Substitutions in a nanobody directed at an ABM domain-containing protein

Target, an ABM domain-containing protein from Gammaproteobacteria (possibly one domain of it): MLRFLIMFMLSGMIIADDHKIPESFEDCEGRIANYYVAKLTPRGSLEGWYKATEMHREYYQSRGGKVNIYPSLQYRVDEENNTEDKIFRVSSLVVWDSQEAWNEFREFRNNRSEDEAKEDRKEYDAFVAMYDRHNEVTAQRRICLLN

Starting binder, a 126-residue nanobody: QVQLQESGGGLVQAGGSLRLSCAASGNTFSLYTMGWYRQAPGKERELVASIRSDGKAYYADSVKGRFTISRDNAKNTVYLQMNSLKPEDTAVYYCAAEEGGFNPTPRLLASDVDYWGQGTQVTVSS

Predicted starting complex, target first:
Amino acid sequence: MLRFLIMFMLSGMIIADDHKIPESFEDCEGRIANYYVAKLTPRGSLEGWYKATEMHREYYQSRGGKVNIYPSLQYRVDEENNTEDKIFRVSSLVVWDSQEAWNEFREFRNNRSEDEAKEDRKEYDAFVAMYDRHNEVTAQRRICLLN
Amino acid sequence: QVQLQESGGGLVQAGGSLRLSCAASGNTFSLYTMGWYRQAPGKERELVASIRSDGKAYYADSVKGRFTISRDNAKNTVYLQMNSLKPEDTAVYYCAAEEGGFNPTPRLLASDVDYWGQGTQVTVSS
């Protein structure tokens, strides 16, 4: 009986001490993300956009970034709850493991020499150009994941 | 370290114009996305305009058609030309910089900003 009461109280304490809604983004204790929603440009393609997301992920991860990118296709749902076949938008969610992971990558960038930064920038510019060719961002959000 | 210094603020009558400048120290200015934020008393800091290293710009809806952001990489300077000024444009204007690598868009998010200027006051009288 006492052992059950202790475990129940600990469960209640965990629930009562919830990992709560932050009052602002800066108080986010979970993972943070950048969310991009885009339409394809007139000359753009799904394949080119998807390649841009792969280049984007590789840019961060090859430099030790604790981040992943989740590309997705968005479909509209009609009033009868049917999913339309046409892709409405493309989107990517860039998820950093924590604010610390985010800040570690910023520190990495800030500690590069001028020559290293310019050389490294070529790879950055490559994935940005791929995105520009294939997509036009229509919405952008900063996200706190409430795990 | 990068230091940002704004200039060109002041008092102007509604309908008037001002040009803000922000000079950046260091040799990597050409790599940065630069922007202008503003903060009116009692309000949150908001993005006004930003410009990616290649010159592609973003504007807040409230300033589109009235404000123009530009950059001169040779002078390490970003500019904000503000035309048709309104009393609601009254704020402290802050220069901001991001050393690329997070946001592939020209929109400079506050949480991505690596360096802030000290701010310059713009006051638009009615």
């Amino acid at each position: 009986m006492l052992r059950f009461l202790i475990m129940f109280m600990l469960s209640g304490m965990i629930i009562a001490d919830d990992h709560k809604i932050p009052e602002s983004f800066e108080d986010c204790e979970g993972r943070i993300a950048n969310y991009y929603v885009a339409k394809l440009t007139p000359r753009g393609s799904l394949e080119g956009w998807y390649k841009a997301t792969e280049m984007h992920r590789e840019y961060y991860q090859s430099r030790g970034g604790k981040v992943n990118i989740y590309p997705s296709l968005q479909y509209r749902v009609d009033e009868e709850n049917n999913t339309e076949d046409k892709i409405f938008r493309v989107s990517s969610l860039v998820v950093w493991d924590s604010q610390e992971a985010w800040n570690e990558f910023r520190e990495f960038r800030n500690n590069r020499s001028e020559d290293e930064a310019k050389e490294d920038r070529k790879e950055y510019d490559a994935f940005v150009a791929m995105y520009d060719r294939h997509n036009e961002v229509t919405a952008q959000r900063r996200i706190c994941l409430l795990n | 370290q990068v230091q940002l210094q704004e200039s060109g603020g002041g008092l102007v009558q509604a309908g008037g114009s001002l040009r803000l400048s922000c000079a950046a120290s260091g040799n990597t200015f050409s790599l940065y996305t630069m922007g202008w934020y503003r903060q009116a008393p009692g309000k949150e800091r908001e993005l006004v305009a930003s410009i990616r290293s290649d010159g592609k710009a973003y504007y807040a809806d409230s300033v589109k058609g009235r404000f123009t952001i530009s950059r001169d990489n040779a002078k390490n300077t970003v500019y904000l030309q503000m035309n048709s000024l309104k009393p609601e444009d009254t704020a402290v204007y802050y220069c901001a910089a991001e050393e690329g690598g997070f946001n592939p868009t020209p929109r400079l998010l506050a949480s991505d900003v690596d360096y802030w200027g000290q701010g310059t006051q713009v006051t638009v009288s009615s």

The site was largely helical. The binder's CDR1 lay against target Glu114, Ala117 and Arg121, and CDR2 reached Val128 and Asp132. CDR3 met an aromatic patch including target Tyr36, Tyr60, Trp102 and Phe105, along with Arg106, Arg109 and Arg142. Numbering is sequential along each chain rather than by an antibody scheme. All structures and outcomes were computed, and none was tested by experiment. Each mutant was built on the current lead, the best design up to that point, and compared with it.

F102L replaced a CDR3 phenylalanine that packed against target Trp96, Trp102, Phe105, Arg106 and Arg109 and hydrogen-bonded to Tyr60 through its backbone. The mutant ranked far higher and became the current lead. Leucine kept these contacts except that with Arg109, and binder Asn103 gained a hydrogen bond to target Tyr36. A smaller, flexible hydrophobic side chain probably fitted the pocket more easily.

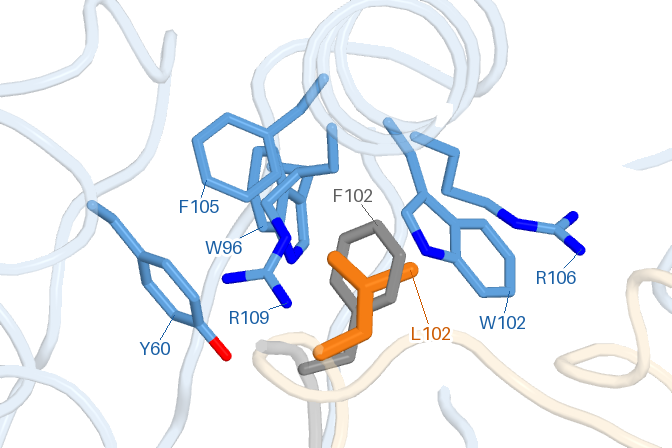
F102L, with the old side chain in gray, the new one in orange and target residues, including Tyr60, Trp102 and Phe105, in blue. Only one of the repeated predictions is pictured each time, with dashes for its possible hydrogen bonds; some don't hold up in repeat predictions, and the text doesn't count them.

S30F changed a CDR1 serine that had no stable contact with the target. The predicted effect was negative. The ring lay against target Lys118 and the backbone bonded to Arg121, so the contacts did not explain the decline.

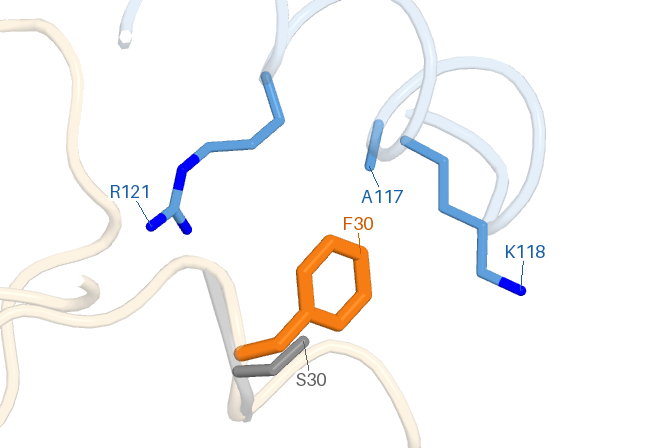
S30F with target Ala117, Lys118 and Arg121.

L102I altered the leucine seated among target Trp96, Trp102, Phe105 and Arg106. The ranking was essentially unchanged, and leucine was retained. Isoleucine exchanged the Trp96 contact for one with Arg109, while binder Gly101 lost its backbone bond to target Tyr60. The pocket seemed to accept either isomer.

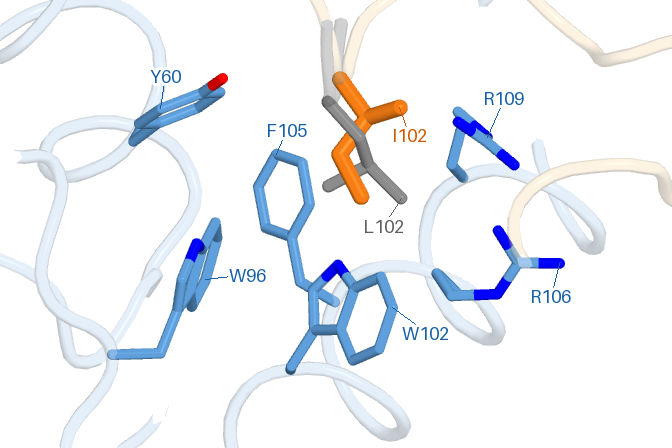
L102I with target Trp96, Trp102, Phe105 and Arg109.

L102Y replaced the same pocket leucine with tyrosine. This mutant underperformed in silico. The tyrosine sat elsewhere, against target Tyr36, His56, Phe127 and Tyr131, suggesting that its bulky, polar-tipped ring was poorly accommodated in the original pocket.

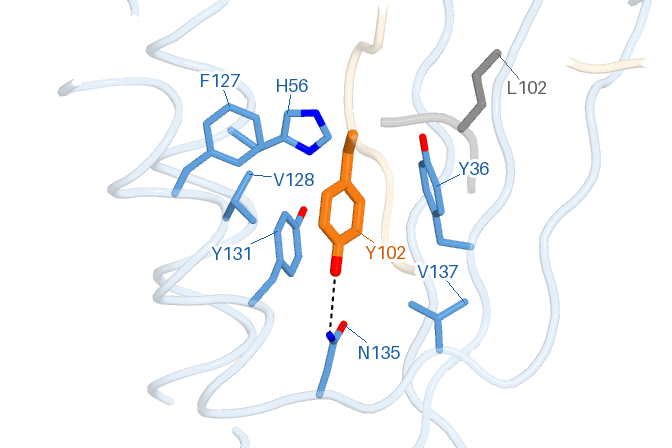
L102Y, with the old binder laid onto the new pose, near target Tyr36, His56, Phe127 and Tyr131.

S30F, L31M and E98D were introduced together. Binder Ser30 and Glu98 had no stable contacts, while Leu31 rested on target Ala117 and Arg121. The combination was predicted to stabilize the complex and became the current lead. Phe30 covered target Ala117, Lys118 and Arg121, Met31 reached Arg112, Asp120, Arg121 and Tyr124, and Asp98 formed a salt bridge with Arg109. Broader CDR1 packing may have helped, but this mutant could not separate the contributions.

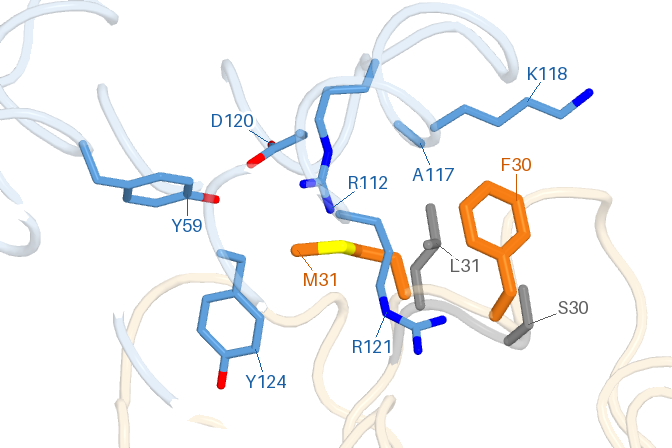
L31M and S30F with target Ala117, Lys118, Asp120, Arg121 and Tyr124.

L102F restored phenylalanine where leucine now touched target Trp102, Phe105, Arg106 and Arg109. By the model, the mutant was far less likely to bind. The ring added a contact with target Trp96, but binder Thr28 and Phe30 lost their packing on target Ala117. Accommodating the ring may have disturbed the fit as far away as CDR1.

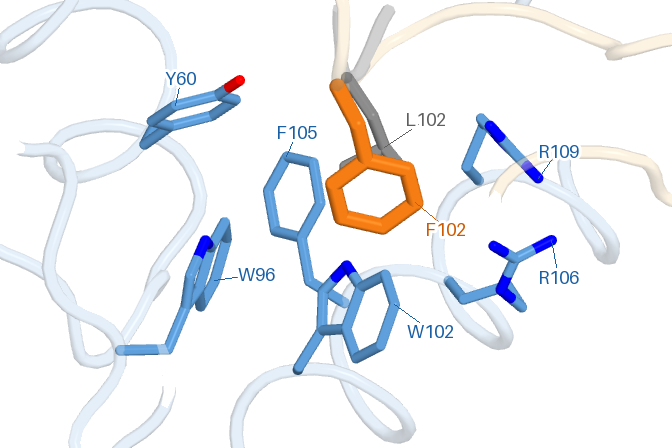
L102F with target Trp96, Trp102, Phe105 and Arg106.

D98N removed the charge from the CDR3 aspartate paired with target Arg109. The mutant outperformed the current lead in silico and replaced it. Asn98 only grazed Arg109, and binder Asn103 traded its hydrogen bond to target Gln140 for one to Tyr36. The salt bridge was evidently dispensable, though the contacts gave no clear reason for the gain.

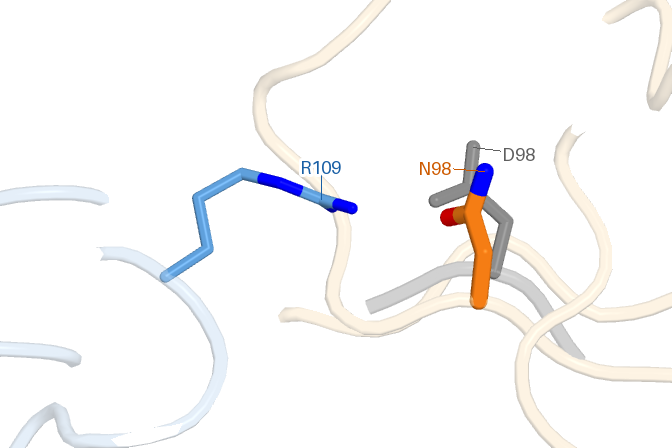
D98N with target Arg109.

N98Y enlarged this asparagine at the edge of target Arg109. The predicted effect was strongly negative. No reliable pose was obtained, leaving crowding by the ring as only a possible cause.

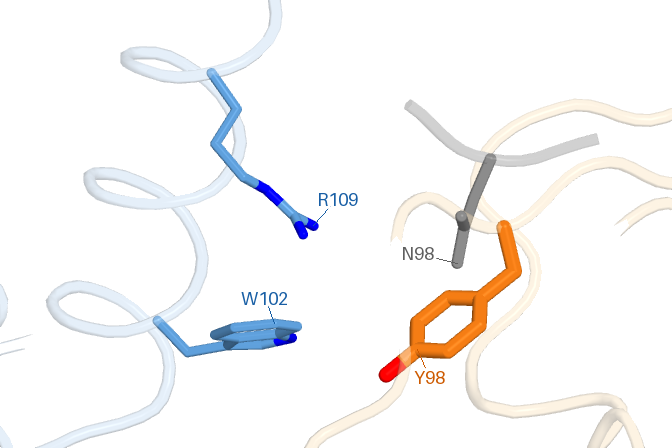
N98Y with target Trp102 and Arg109.

L102F was applied in the Asn98 background, where leucine still contacted target Trp102, Phe105, Arg106 and Arg109. It ranked far lower. The model could not place the binder confidently, consistent with the earlier signs that this pocket disfavored a ring.

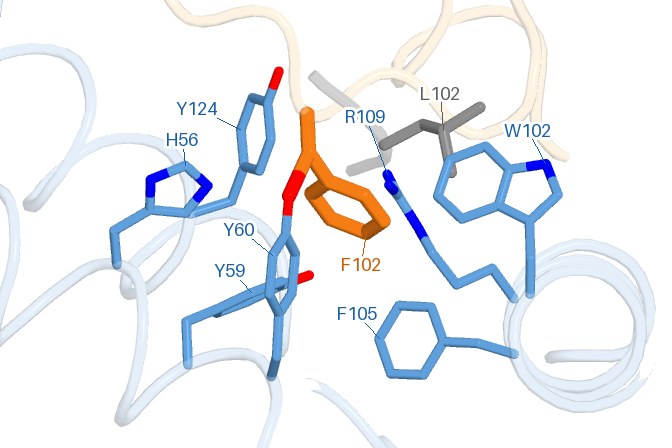
L102F with target Tyr60, Trp102, Phe105 and Arg109.

S53Y changed a CDR2 serine that lay against target Arg121 and bonded to it through the backbone. The substitution was predicted to destabilize the complex. Tyrosine packed on target Arg121, Tyr124 and Asp125 and hydrogen-bonded to Asp125, but binder Met31, Arg52 and Lys56 lost packing on target Asp120, Tyr124 and Asp132, respectively. The ring apparently made its contacts at its neighbors' expense.

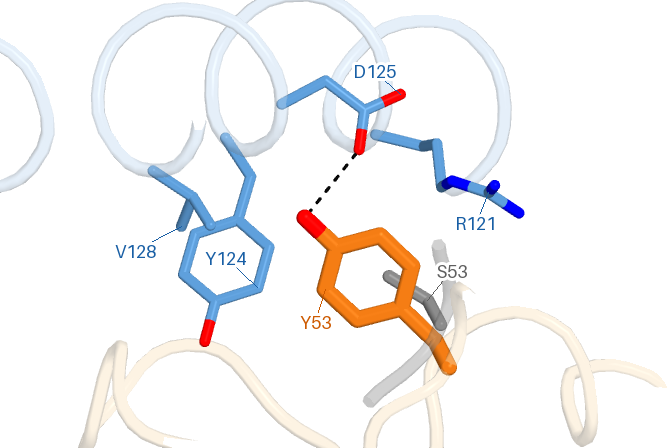
S53Y with target Arg121, Tyr124 and Asp125.

F30S, M31I and E99R were combined. Binder Phe30 and Met31 had covered the target helix from Ala117 to Tyr124, and Glu99 had formed a salt bridge with target Arg112. The mutant was much less likely to bind, by the model. Ser30 kept only a backbone bond to target Arg121, Ile31 touched just Ala117 and Arg121, and Arg99 brought a positive charge close to Arg112. Reduced packing and repulsion could both have contributed.

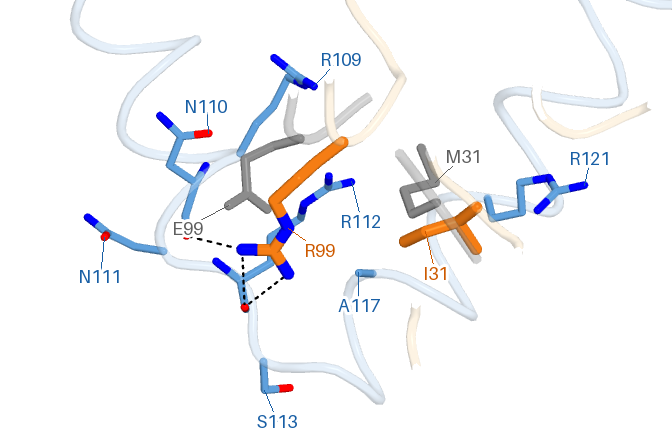
E99R and M31I with target Asn110, Arg112, Ala117 and Arg121.

R52K, L102I and R107E were also made together. Binder Arg52 had packed on target Tyr124 and Val128 and paired with Asp132, Leu102 had filled its pocket, and Arg107 had brushed target Gln140. The mutant ranked far lower and yielded no dependable pose. Isoleucine had been neutral in an earlier background, which cast suspicion on the arginine replacements without establishing either as the cause.

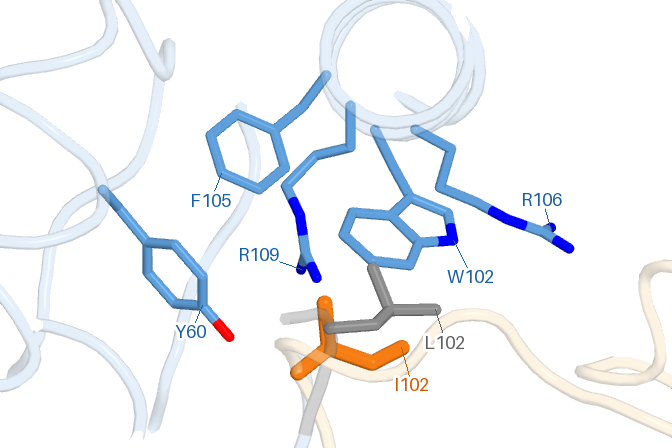
L102I with target Tyr60, Trp102, Phe105 and Arg106.

S111D replaced a CDR3 serine that hydrogen-bonded to target Arg142 and, through its backbone, to Arg106. It underperformed by a wide margin in silico. Aspartate kept the backbone bond and formed a salt bridge with Arg142, while binder Thr28 lost contact with target Ala117. These changes hardly explained the decline, although another acid beside binder Asp112 may have concentrated too much negative charge.

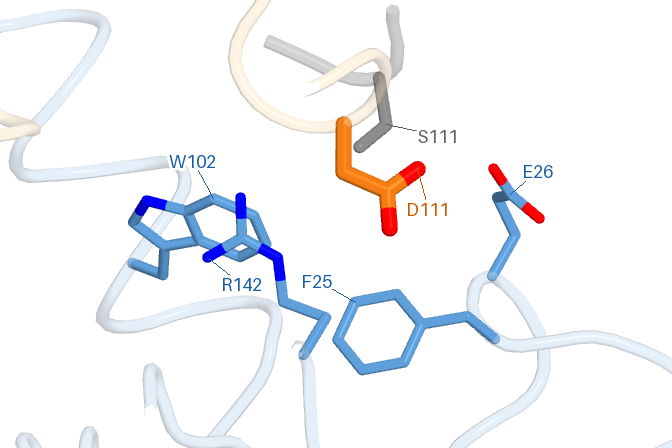
S111D with target Glu26, Trp102 and Arg142.

G101D added a side chain to a CDR3 glycine that lightly touched target Tyr59, Tyr60, Phe105, Arg109 and Tyr124. The predicted effect was strongly negative. The binder adopted a different pose, with the aspartate hydrogen-bonded to target His56 and Tyr60 and packed against Phe127. The original pose probably had no room for a charged side chain there.

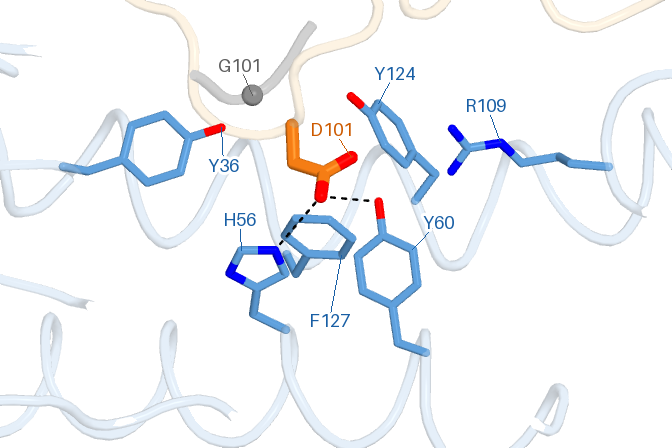
G101D, with the old binder laid onto the new pose, near target His56, Tyr60 and Phe127.

D54Y, G100Y and D112G formed another combination. Binder Asp54 had sat near the like charges of target Asp125 and Asp132, Gly100 had made a backbone bond to target Arg109, and Asp112 had bonded to target Arg106 and paired with Arg142. The mutant was predicted to destabilize the complex greatly. The pose shifted, with Tyr54 hydrogen-bonding to target Asp132, Tyr100 bonding to Asp120 and Gly112 making no lasting contact. The lost salt bridge, the added bulk or both may have outweighed any relief of repulsion.

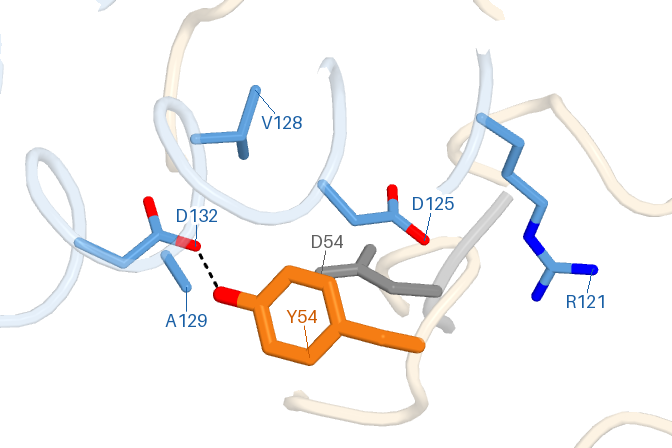
D54Y with target Asp125, Ala129 and Asp132.

F30S alone removed the ring covering target Ala117, Lys118 and Arg121. The mutant ranked lower. Serine retained only the backbone bond to Arg121, and binder Thr28 and Met31 lost contact with target Ala117 and Tyr124, respectively. Phenylalanine thus helped here despite having hurt earlier, perhaps because it depended on Met31 or the change at position 98.

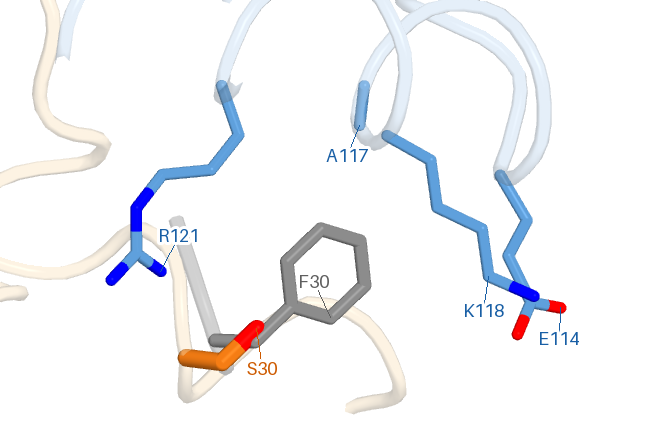
F30S with target Ala117, Lys118 and Arg121.

D54I, G101V and L102E together changed the aspartate near target Asp125 and Asp132, the glycine beside target Tyr60, and the pocket leucine. By the model, the mutant was far less likely to bind, and its pose was unresolved. Added bulk at 101 and a charge in the hydrophobic pocket were plausible causes, but neither was isolated.

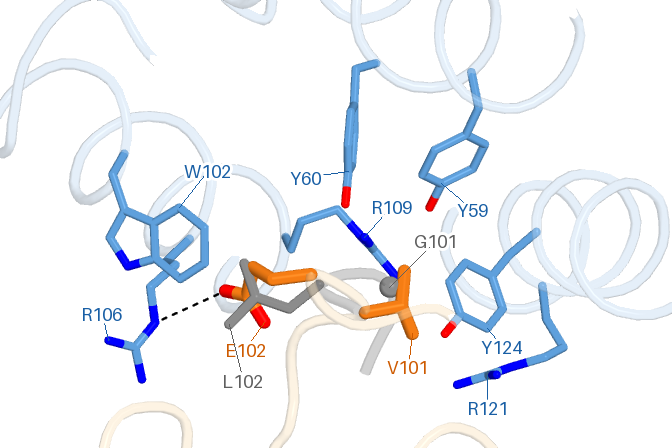
L102E and G101V with target Tyr60, Trp102, Arg106 and Arg109.

The best design was the lead established by D98N, carrying S30F, L31M, E98N and F102L relative to the start. It ranked far higher than the starting nanobody, and its interface was predicted with confidence.

Final binder: QVQLQESGGGLVQAGGSLRLSCAASGNTFFMYTMGWYRQAPGKERELVASIRSDGKAYYADSVKGRFTISRDNAKNTVYLQMNSLKPEDTAVYYCAANEGGLNPTPRLLASDVDYWGQGTQVTVSS

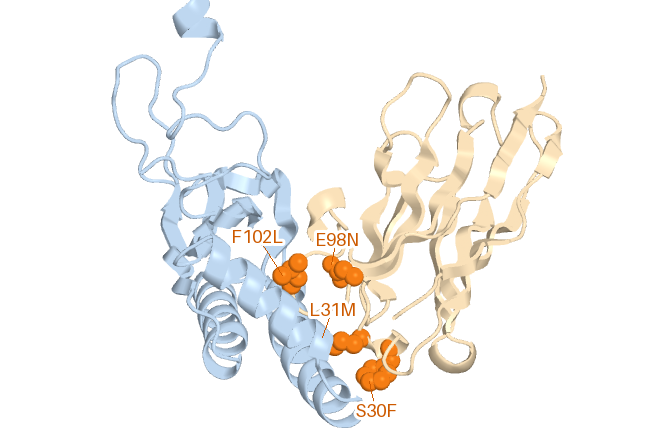
The final complex, with the target in pale blue, the binder in pale orange and side chains that differ from the start as orange spheres.

The predictions favored a medium-sized aliphatic side chain at binder position 102, leucine or comparably isoleucine, against target Trp102, Phe105 and Arg106. They favored glycine at 101, neutral asparagine at 98 and serine at 53 and 111. In CDR1 they favored Phe30 accompanied by Met31, spread along the target helix around Arg121. The best design also kept Pro104 against target Tyr36, His56, Phe127 and Tyr131, and salt bridges from binder Arg52, Glu99, Asp112 and Asp114 to target Asp132, Arg112, Arg142 and Arg106/Arg109, respectively, though none of these residues was varied alone. The model disfavored aromatic rings at 53, 98 and 102 and aspartate at 101 and 111, and an added salt bridge or hydrogen bond was no assurance of better predicted binding.